Biochemist: The target is a DUF4258 domain-containing protein from Betaproteobacteria: MGMPNQPLPFKLNDVNLLRLIREAAADTARVFITKHAKQRMRERKITPTQVHDCLRRGNVSEPAHATAKGDWQCSITWRNAGDEITVVTVLMRDENGDWVVVVTVF

The binder starts as this nanobody, numbered sequentially: QVQLQESGGGLVQPGGSLRLSCAASGSIDDLDLSGWYRQPPGKQREWVATILDTGNIFYADSVKGRFAISRDNAKNTVYLQMNDLKPEDTAVYYCNALLRGQYSWGQGTQVTVSS

Here is the predicted structure of the unmutated complex.
Amino acid sequence: MGMPNQPLPFKLNDVNLLRLIREAAADTARVFITKHAKQRMRERKITPTQVHDCLRRGNVSEPAHATAKGDWQCSITWRNAGDEITVVTVLMRDENGDWVVVVTVF
Amino acid sequence: QVQLQESGGGLVQPGGSLRLSCAASGSIDDLDLSGWYRQPPGKQREWVATILDTGNIFYADSVKGRFAISRDNAKNTVYLQMNDLKPEDTAVYYCNALLRGQYSWGQGTQVTVSS
Repeated sequence: MGMPNQPLPFKLNDVNLLRLIREAAADTARVFITKHAKQRMRERKITPTQVHDCLRRGNVSEPAHATAKGDWQCSITWRNAGDEITVVTVLMRDENGDWVVVVTVF
Repeated sequence: QVQLQESGGGLVQPGGSLRLSCAASGSIDDLDLSGWYRQPPGKQREWVATILDTGNIFYADSVKGRFAISRDNAKNTVYLQMNDLKPEDTAVYYCNALLRGQYSWGQGTQVTVSS
């Protein structure tokens, strides 16, 4: 009676990818912000709250495409309070669930 | 500009092992994230494993328990230890990395698992 193996489809459409990202980002412990992304946040004066809000409320603005072959990577953009931020994410799945890695912001 | 170079590919029989290396060259202080992808013959490139600068590691279900990703920070090299290899693991293996906000990809190394 083994644990079900639930592979992450690597050819997700934008709607399903965004849904999975939003679901994973509902738990901030499942959001990893890379060292580079933190540096970009400081440079652009983007707060962790804005990043988490973007992941939860934003829309896909640049789907994963051929340039980097990061098939699980997409850009999510959110406009709020006169600001627009874009968060570049990678969705990862392990045996415990989905994770969102924030690779850069702008 | 950083360049990534894979090595360690080759021909191996089913059940065998290989270790792939991905070395970064050029001006590099640290990798934010790095990983391995593979492209089997006639198929799309698929994700294999990722290691984050935080130390967190993720694997595709098809390789869990058989493959191990690791990093040697002193050498800026990422490894993929592949054990219990199967014919379905035959592919060109590519590494990638995020460095200073830019993704880089290696040229690939061929792994062939055949009797």

Structural biologist: All structures and changes in binding here come from computation, not measurement.

Biochemist: The first trial pairs F58Y in the binder's CDR2 with G101D in CDR3. What do the old residues touch, and how does it fare?

Structural biologist: The starting design has no reliable placement on the target, so its contacts are unknown. The variant scores below it and is also unplaced. It adds a hydroxyl and replaces a flexible glycine with an acid, but I can't separate their effects.

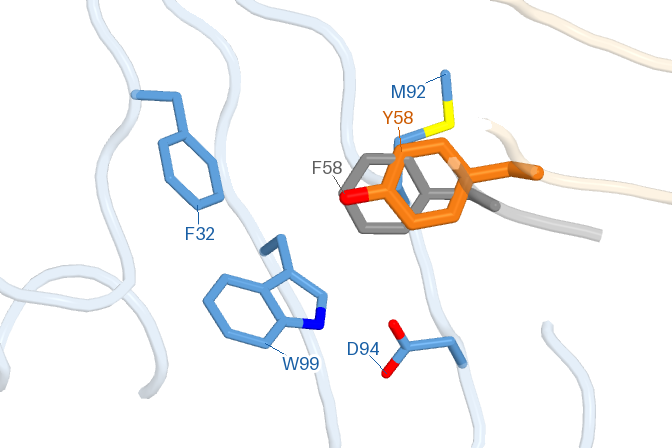
F58Y near target F32, M92, D94 and W99, with the old side chain gray, the new one orange and target residues blue. The close-ups each come from a single predicted structure, whose polar contacts are dashed; some don't hold up in repeat predictions, and the text doesn't count them.

Biochemist: What about D30V with L33A, both in CDR1?

Structural biologist: Neither old residue has a known partner. The modelled interaction gets weaker. One mutation removes a charge and the other trims a hydrophobic side chain, with no dependable structure to show which matters.

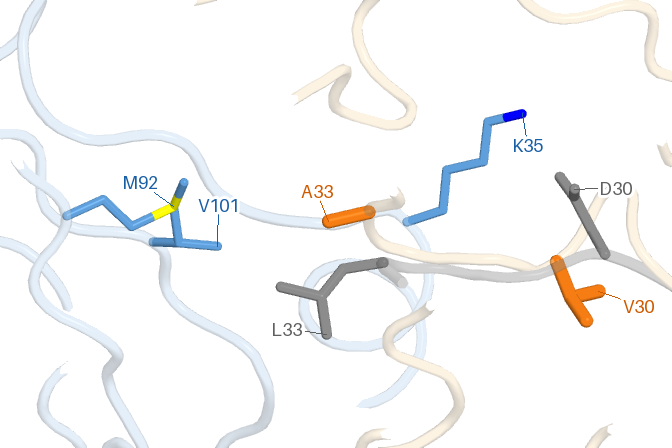
D30V and L33A with target K35, M92 and V101.

Biochemist: And T50L with L52A, in CDR2?

Structural biologist: Their original contacts are equally uncertain, and the pair is inferior by the score. Hydrophobic bulk moves from binder position 52 to 50, yet the nanobody still finds no clear site.

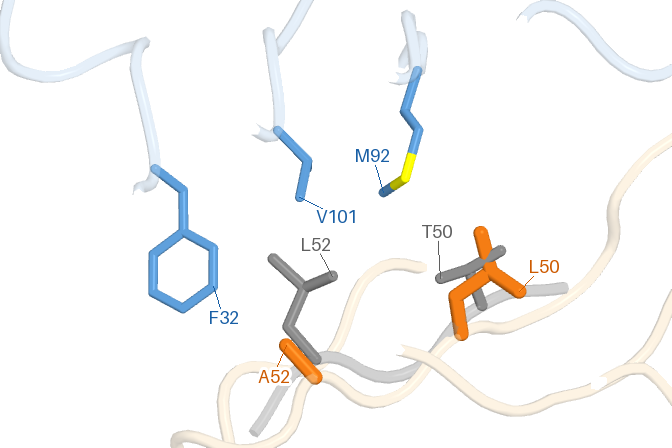
T50L and L52A with target F32, M92 and V101.

Biochemist: Suppose the same loop takes L52P and N56E.

Structural biologist: Again I can't assign contacts to the old residues. This scores below the start. Proline restricts the backbone and glutamate adds a charge, so either might disturb the loop, but the placement is too doubtful to tell.

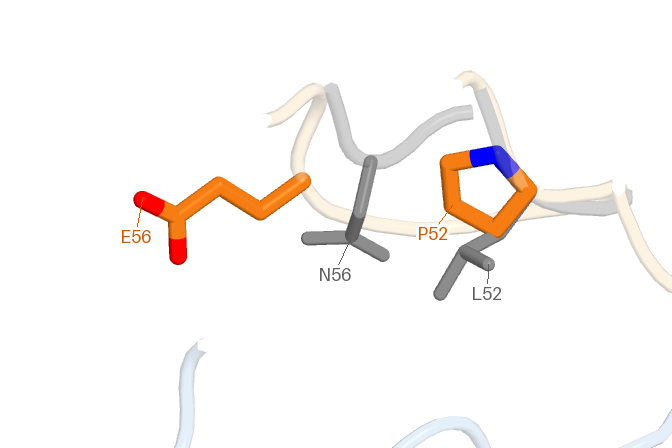
L52P and N56E, with the old binder laid onto the new pose and no target residue close enough to draw.

Biochemist: How does L52F do alongside Y103S in CDR3?

Structural biologist: From two residues with unknown partners, we get a weaker modelled interaction. CDR2 gains an aromatic ring while CDR3 loses one, and no trustworthy interface emerges. Three different replacements of binder L52 have now lost ground, though none came alone.

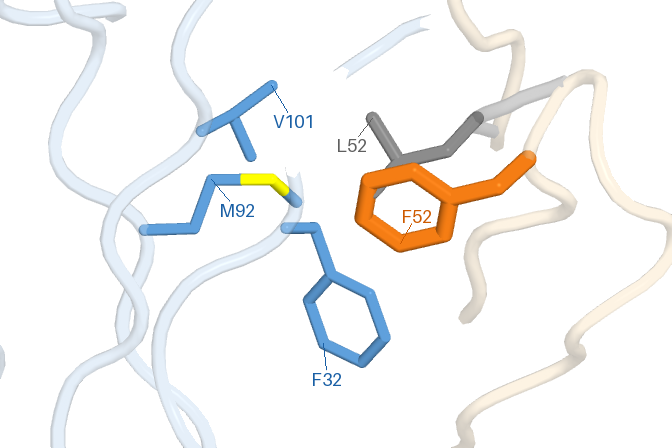
L52F with target F32, M92 and V101.

Biochemist: Next comes L33M with F58Y.

Structural biologist: What the binder's leucine and phenylalanine touch is unresolved. By the score, the variant is inferior. Methionine stays hydrophobic while being more flexible, and tyrosine keeps the ring, but even these mild changes leave the docking uncertain and the drop unexplained.

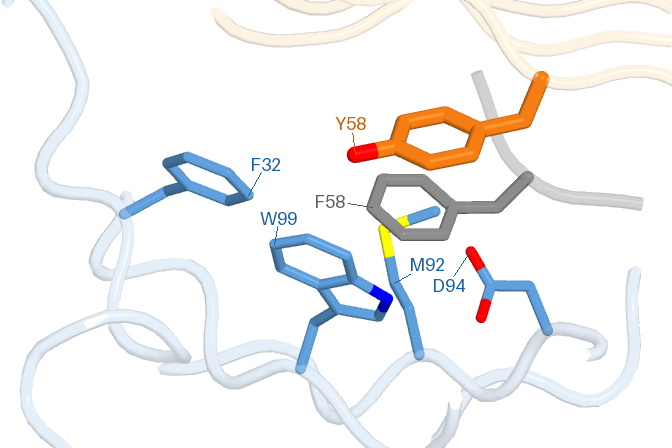
F58Y with target F32, M92, D94 and W99.

Biochemist: What if F58Y is paired with Y103D?

Structural biologist: Neither original ring can be located against the target. The combination scores below the start and remains unplaced. Exchanging a broad aromatic surface for a small acid could cost packing, but that is only general chemistry.

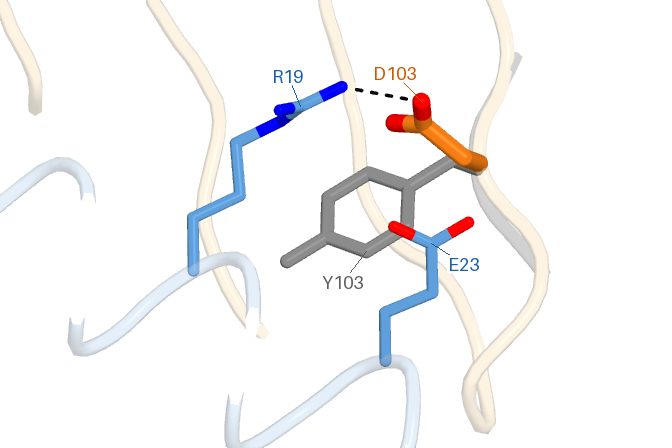
Y103D near target R19 and E23, with the old binder laid onto the new pose.

Biochemist: And R100K by itself, in CDR3?

Structural biologist: The arginine has no established contact. The score is essentially unchanged, and the site is still undefined. Lysine preserves the positive charge, which may be why it makes so little difference. We keep the arginine.

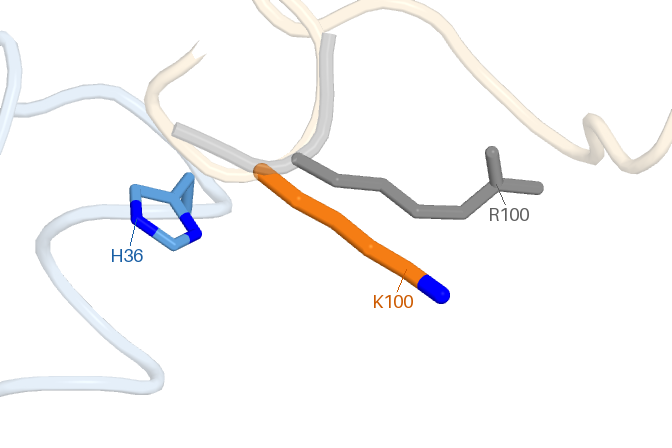
R100K with target H36.

Biochemist: Then L33S in CDR1 with Q102R in CDR3?

Structural biologist: I have no partners for either old side chain. The modelled interaction weakens, with no credible new contacts to explain it. Alanine, methionine and serine at binder position 33 have all appeared in lower-scoring pairs, so leucine may be useful, although the accompanying mutations could be responsible.

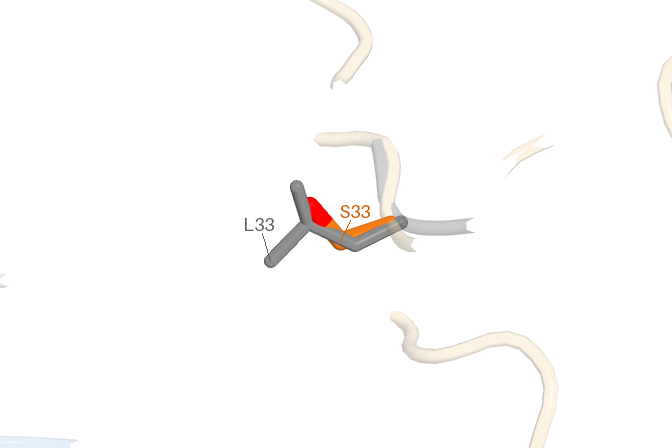
L33S, with the old binder laid onto the new pose and no target residue within drawing range.

Biochemist: What happens with D53A and F58Y, both in CDR2?

Structural biologist: The old contacts are undetermined, and the result is inferior by the score. Alanine gives up the aspartate's charge and side-chain hydrogen bonding, but no firm placement shows whether that counts. F58Y has always had a companion, so its own effect stays open.

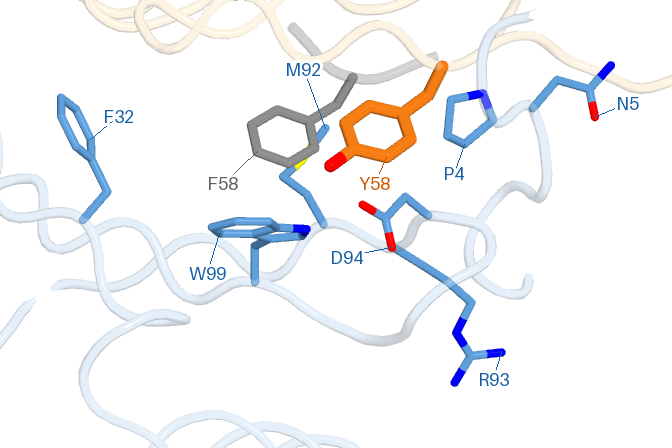
F58Y among target residues including F32, M92, R93, D94 and W99.

Biochemist: CDR1 now takes D30P and D32M.

Structural biologist: Neither aspartate has an identifiable partner. Replacing them scores below the start. The loop loses two negative charges and probably some flexibility, but the complex is too uncertain to pin down a cause.

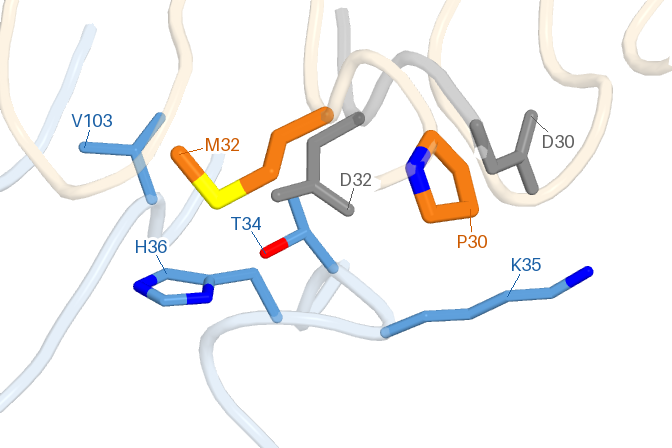
D30P and D32M with target T34, K35, H36 and V103.

Biochemist: What does F58D do alone?

Structural biologist: The phenylalanine's surroundings are still unknown. Here the modelled interaction gets weaker, and the loss belongs to one mutation. Although the variant has no settled orientation, I infer that binder position 58 may suit a hydrophobic side chain more than a small acid.

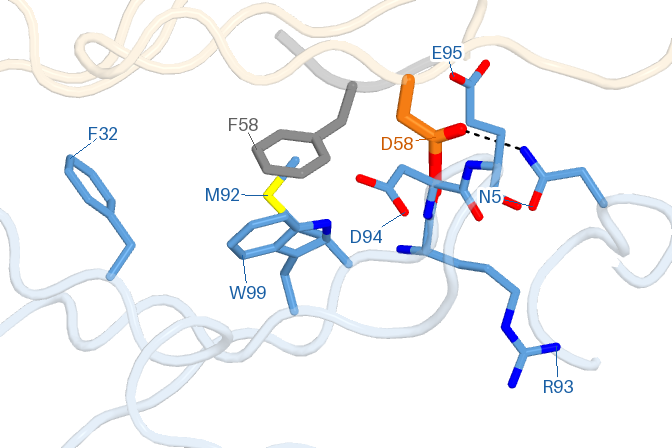
F58D among target residues including F32, M92, D94, E95 and W99.

Biochemist: And F58S together with L98P in CDR3?

Structural biologist: With no contacts to go on for either old residue, I can say only that this is inferior by the score. It has no convincing site either. Serine sheds hydrophobic surface and proline may bend CDR3 awkwardly. The working design remains the starting sequence.

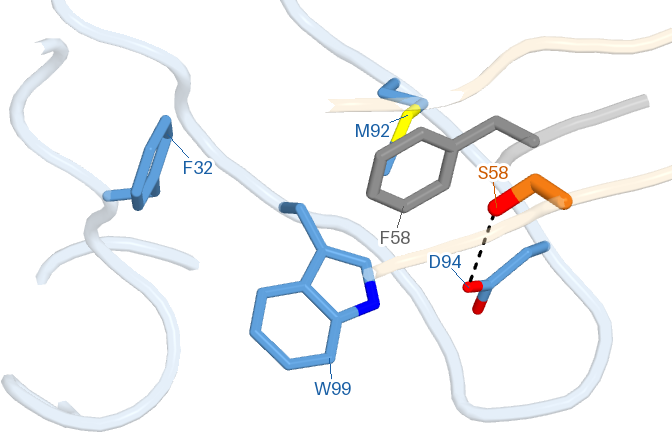
F58S with target F32, M92, D94 and W99.

Biochemist: At the same two positions, what about F58L and L98Y?

Structural biologist: The old residues again have no assignable contacts. This variant scores far above the start, and now has a well-defined placement. Binder L58 rests against target F32 and W99. Binder Y98 hydrogen-bonds to target Q73 and lies against that residue, V90 and V103.

Leucine plausibly fits the aromatic patch, while tyrosine offers both a ring for the valines and a polar group for the glutamine. The mutations arrive together, so neither can take the credit alone. Both enter the working design.

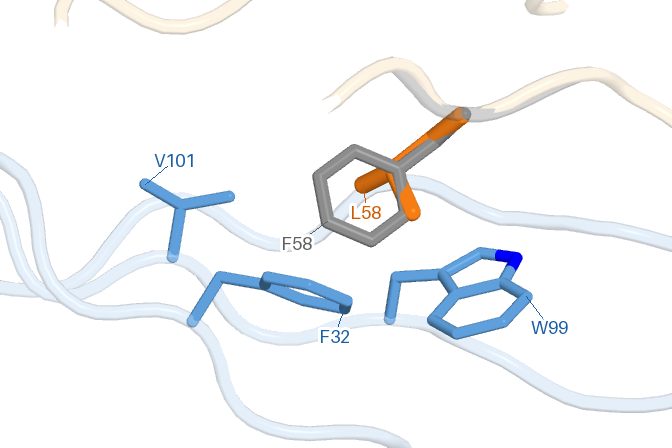
F58L near target F32, W99 and V101, with the old binder laid onto the new pose.

Biochemist: On that background, what does D32E do in CDR1?

Structural biologist: Binder D32 only grazes target T34 and H36. With glutamate, the modelled interaction gets stronger. E32 sits against target H36, and neighbouring binder L33 shifts its contact from target V101 to V103. The charge is the same, so the extra methylene probably helps by reaching the histidine, perhaps with a contribution from the shifted leucine. D32E is carried forward.

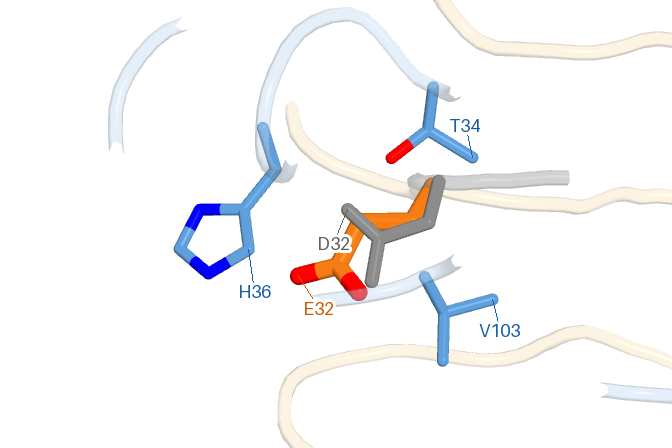
D32E with target T34, H36 and V103.

Biochemist: Next, D53T in CDR2 with Y98R in CDR3. What are those residues doing?

Structural biologist: Binder D53 lies against target T34 and K35 and hydrogen-bonds to the backbone of K35 and H36. Binder Y98 hydrogen-bonds to target Q73 and contacts both it and V103. The variant is far inferior by the score, and its placement is no longer reliable.

Threonine probably can't reproduce the carboxylate's hold on the backbone, and arginine would bring a charge to a partly hydrophobic patch. Either or both could explain the loss. The working design keeps D53 and Y98.

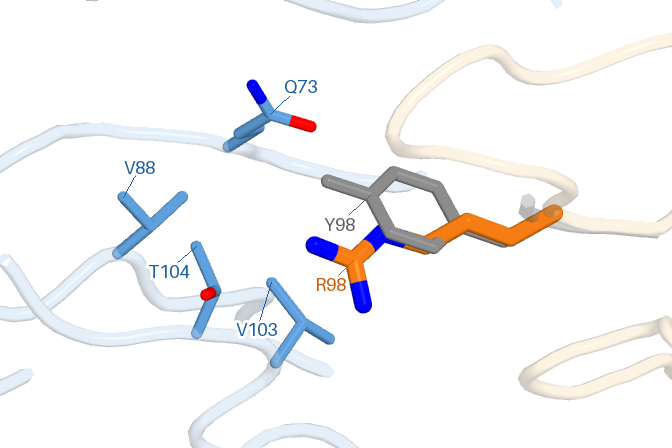
Y98R near target Q73, V88, V103 and T104, with the variant laid onto the earlier design's pose.

Biochemist: How about L58I alone?

Structural biologist: Binder L58 leans on target F32 and W99. The variant scores about level with the working design, and isoleucine touches the same two rings. That patch seems to accept a hydrophobic side chain of this size wherever it branches. Leucine stays.

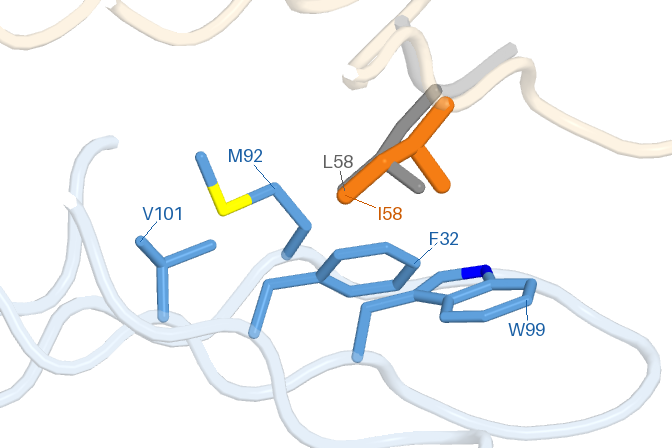
L58I with target F32, M92, W99 and V101.

Biochemist: And L58I combined with Y103F in CDR3?

Structural biologist: Binder L58 has those same aromatic partners, while binder Y103 touches target T67, D71 and V90 and hydrogen-bonds to D71. The pair is superior by the score. I58 keeps the leucine's contacts. F103 still meets target D71 and V90, but gives up T67 and the hydrogen bond. Elsewhere, binder L33 regains target V101, binder L52 picks up target T34, and binder Y98 re-establishes contact with target V90.

Since L58I alone made little difference, Y103F is the likelier source of the gain. Removing the hydroxyl may let the surfaces settle together, outweighing the lost hydrogen bond. Both mutations are kept.

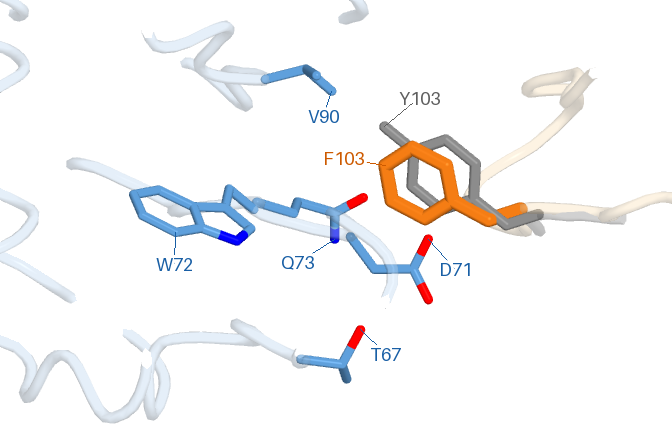
Y103F with target T67, D71, W72, Q73 and V90.

Biochemist: Which design comes out best overall?

Structural biologist: That one, carrying D32E, F58I, L98Y and Y103F. It scores far above the start, and its interface is predicted with confidence. Its sequence is: QVQLQESGGGLVQPGGSLRLSCAASGSIDDLELSGWYRQPPGKQREWVATILDTGNIIYADSVKGRFAISRDNAKNTVYLQMNDLKPEDTAVYYCNAYLRGQFSWGQGTQVTVSS

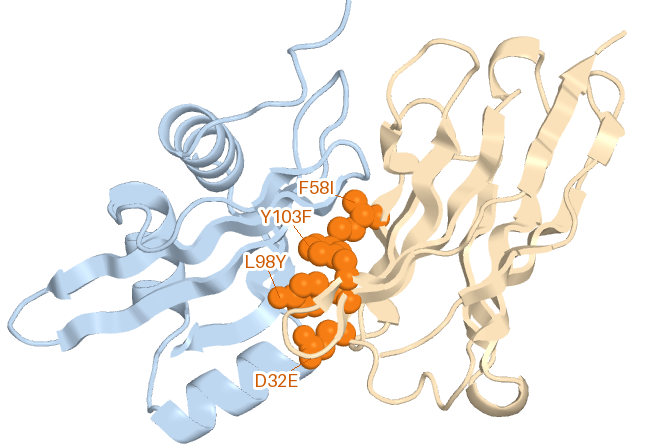
The whole final complex, with the target pale blue, the binder pale orange and side chains that differ from the start as orange spheres.

Biochemist: So what does this target want from a binder?

Structural biologist: The predictions favor hydrophobic coverage of its strands, with polar contacts around them. Binder position 58 suits leucine or isoleucine against target F32 and W99. Binder L33 covers target V90, V101 and V103, and binder L52 meets target F32, T34 and V101. Tyrosine at binder 98 combines valine contacts with a hydrogen bond to target Q73, whereas binder 103 appears to prefer phenylalanine, beside target D71 and V90.

Near the target's helix, the models favor glutamate at binder 32 to reach H36, and retain aspartate at binder 53 to engage the backbone of K35 and H36.

The framework takes part too, though no trial varies these residues. Binder W47 contacts target M92, D94 and W99, binder R45 meets target K69, and binder W105 hydrogen-bonds to target D71. Binder D61 hydrogen-bonds to target N96 and, through backbone, to D94, despite the nearby like charge.

The predictions argue against aspartate at binder 58 and against replacing D53 and Y98 together with threonine and arginine. Changing binder L33 or L52 also calls for caution, though that evidence comes only from paired mutations in poorly placed designs.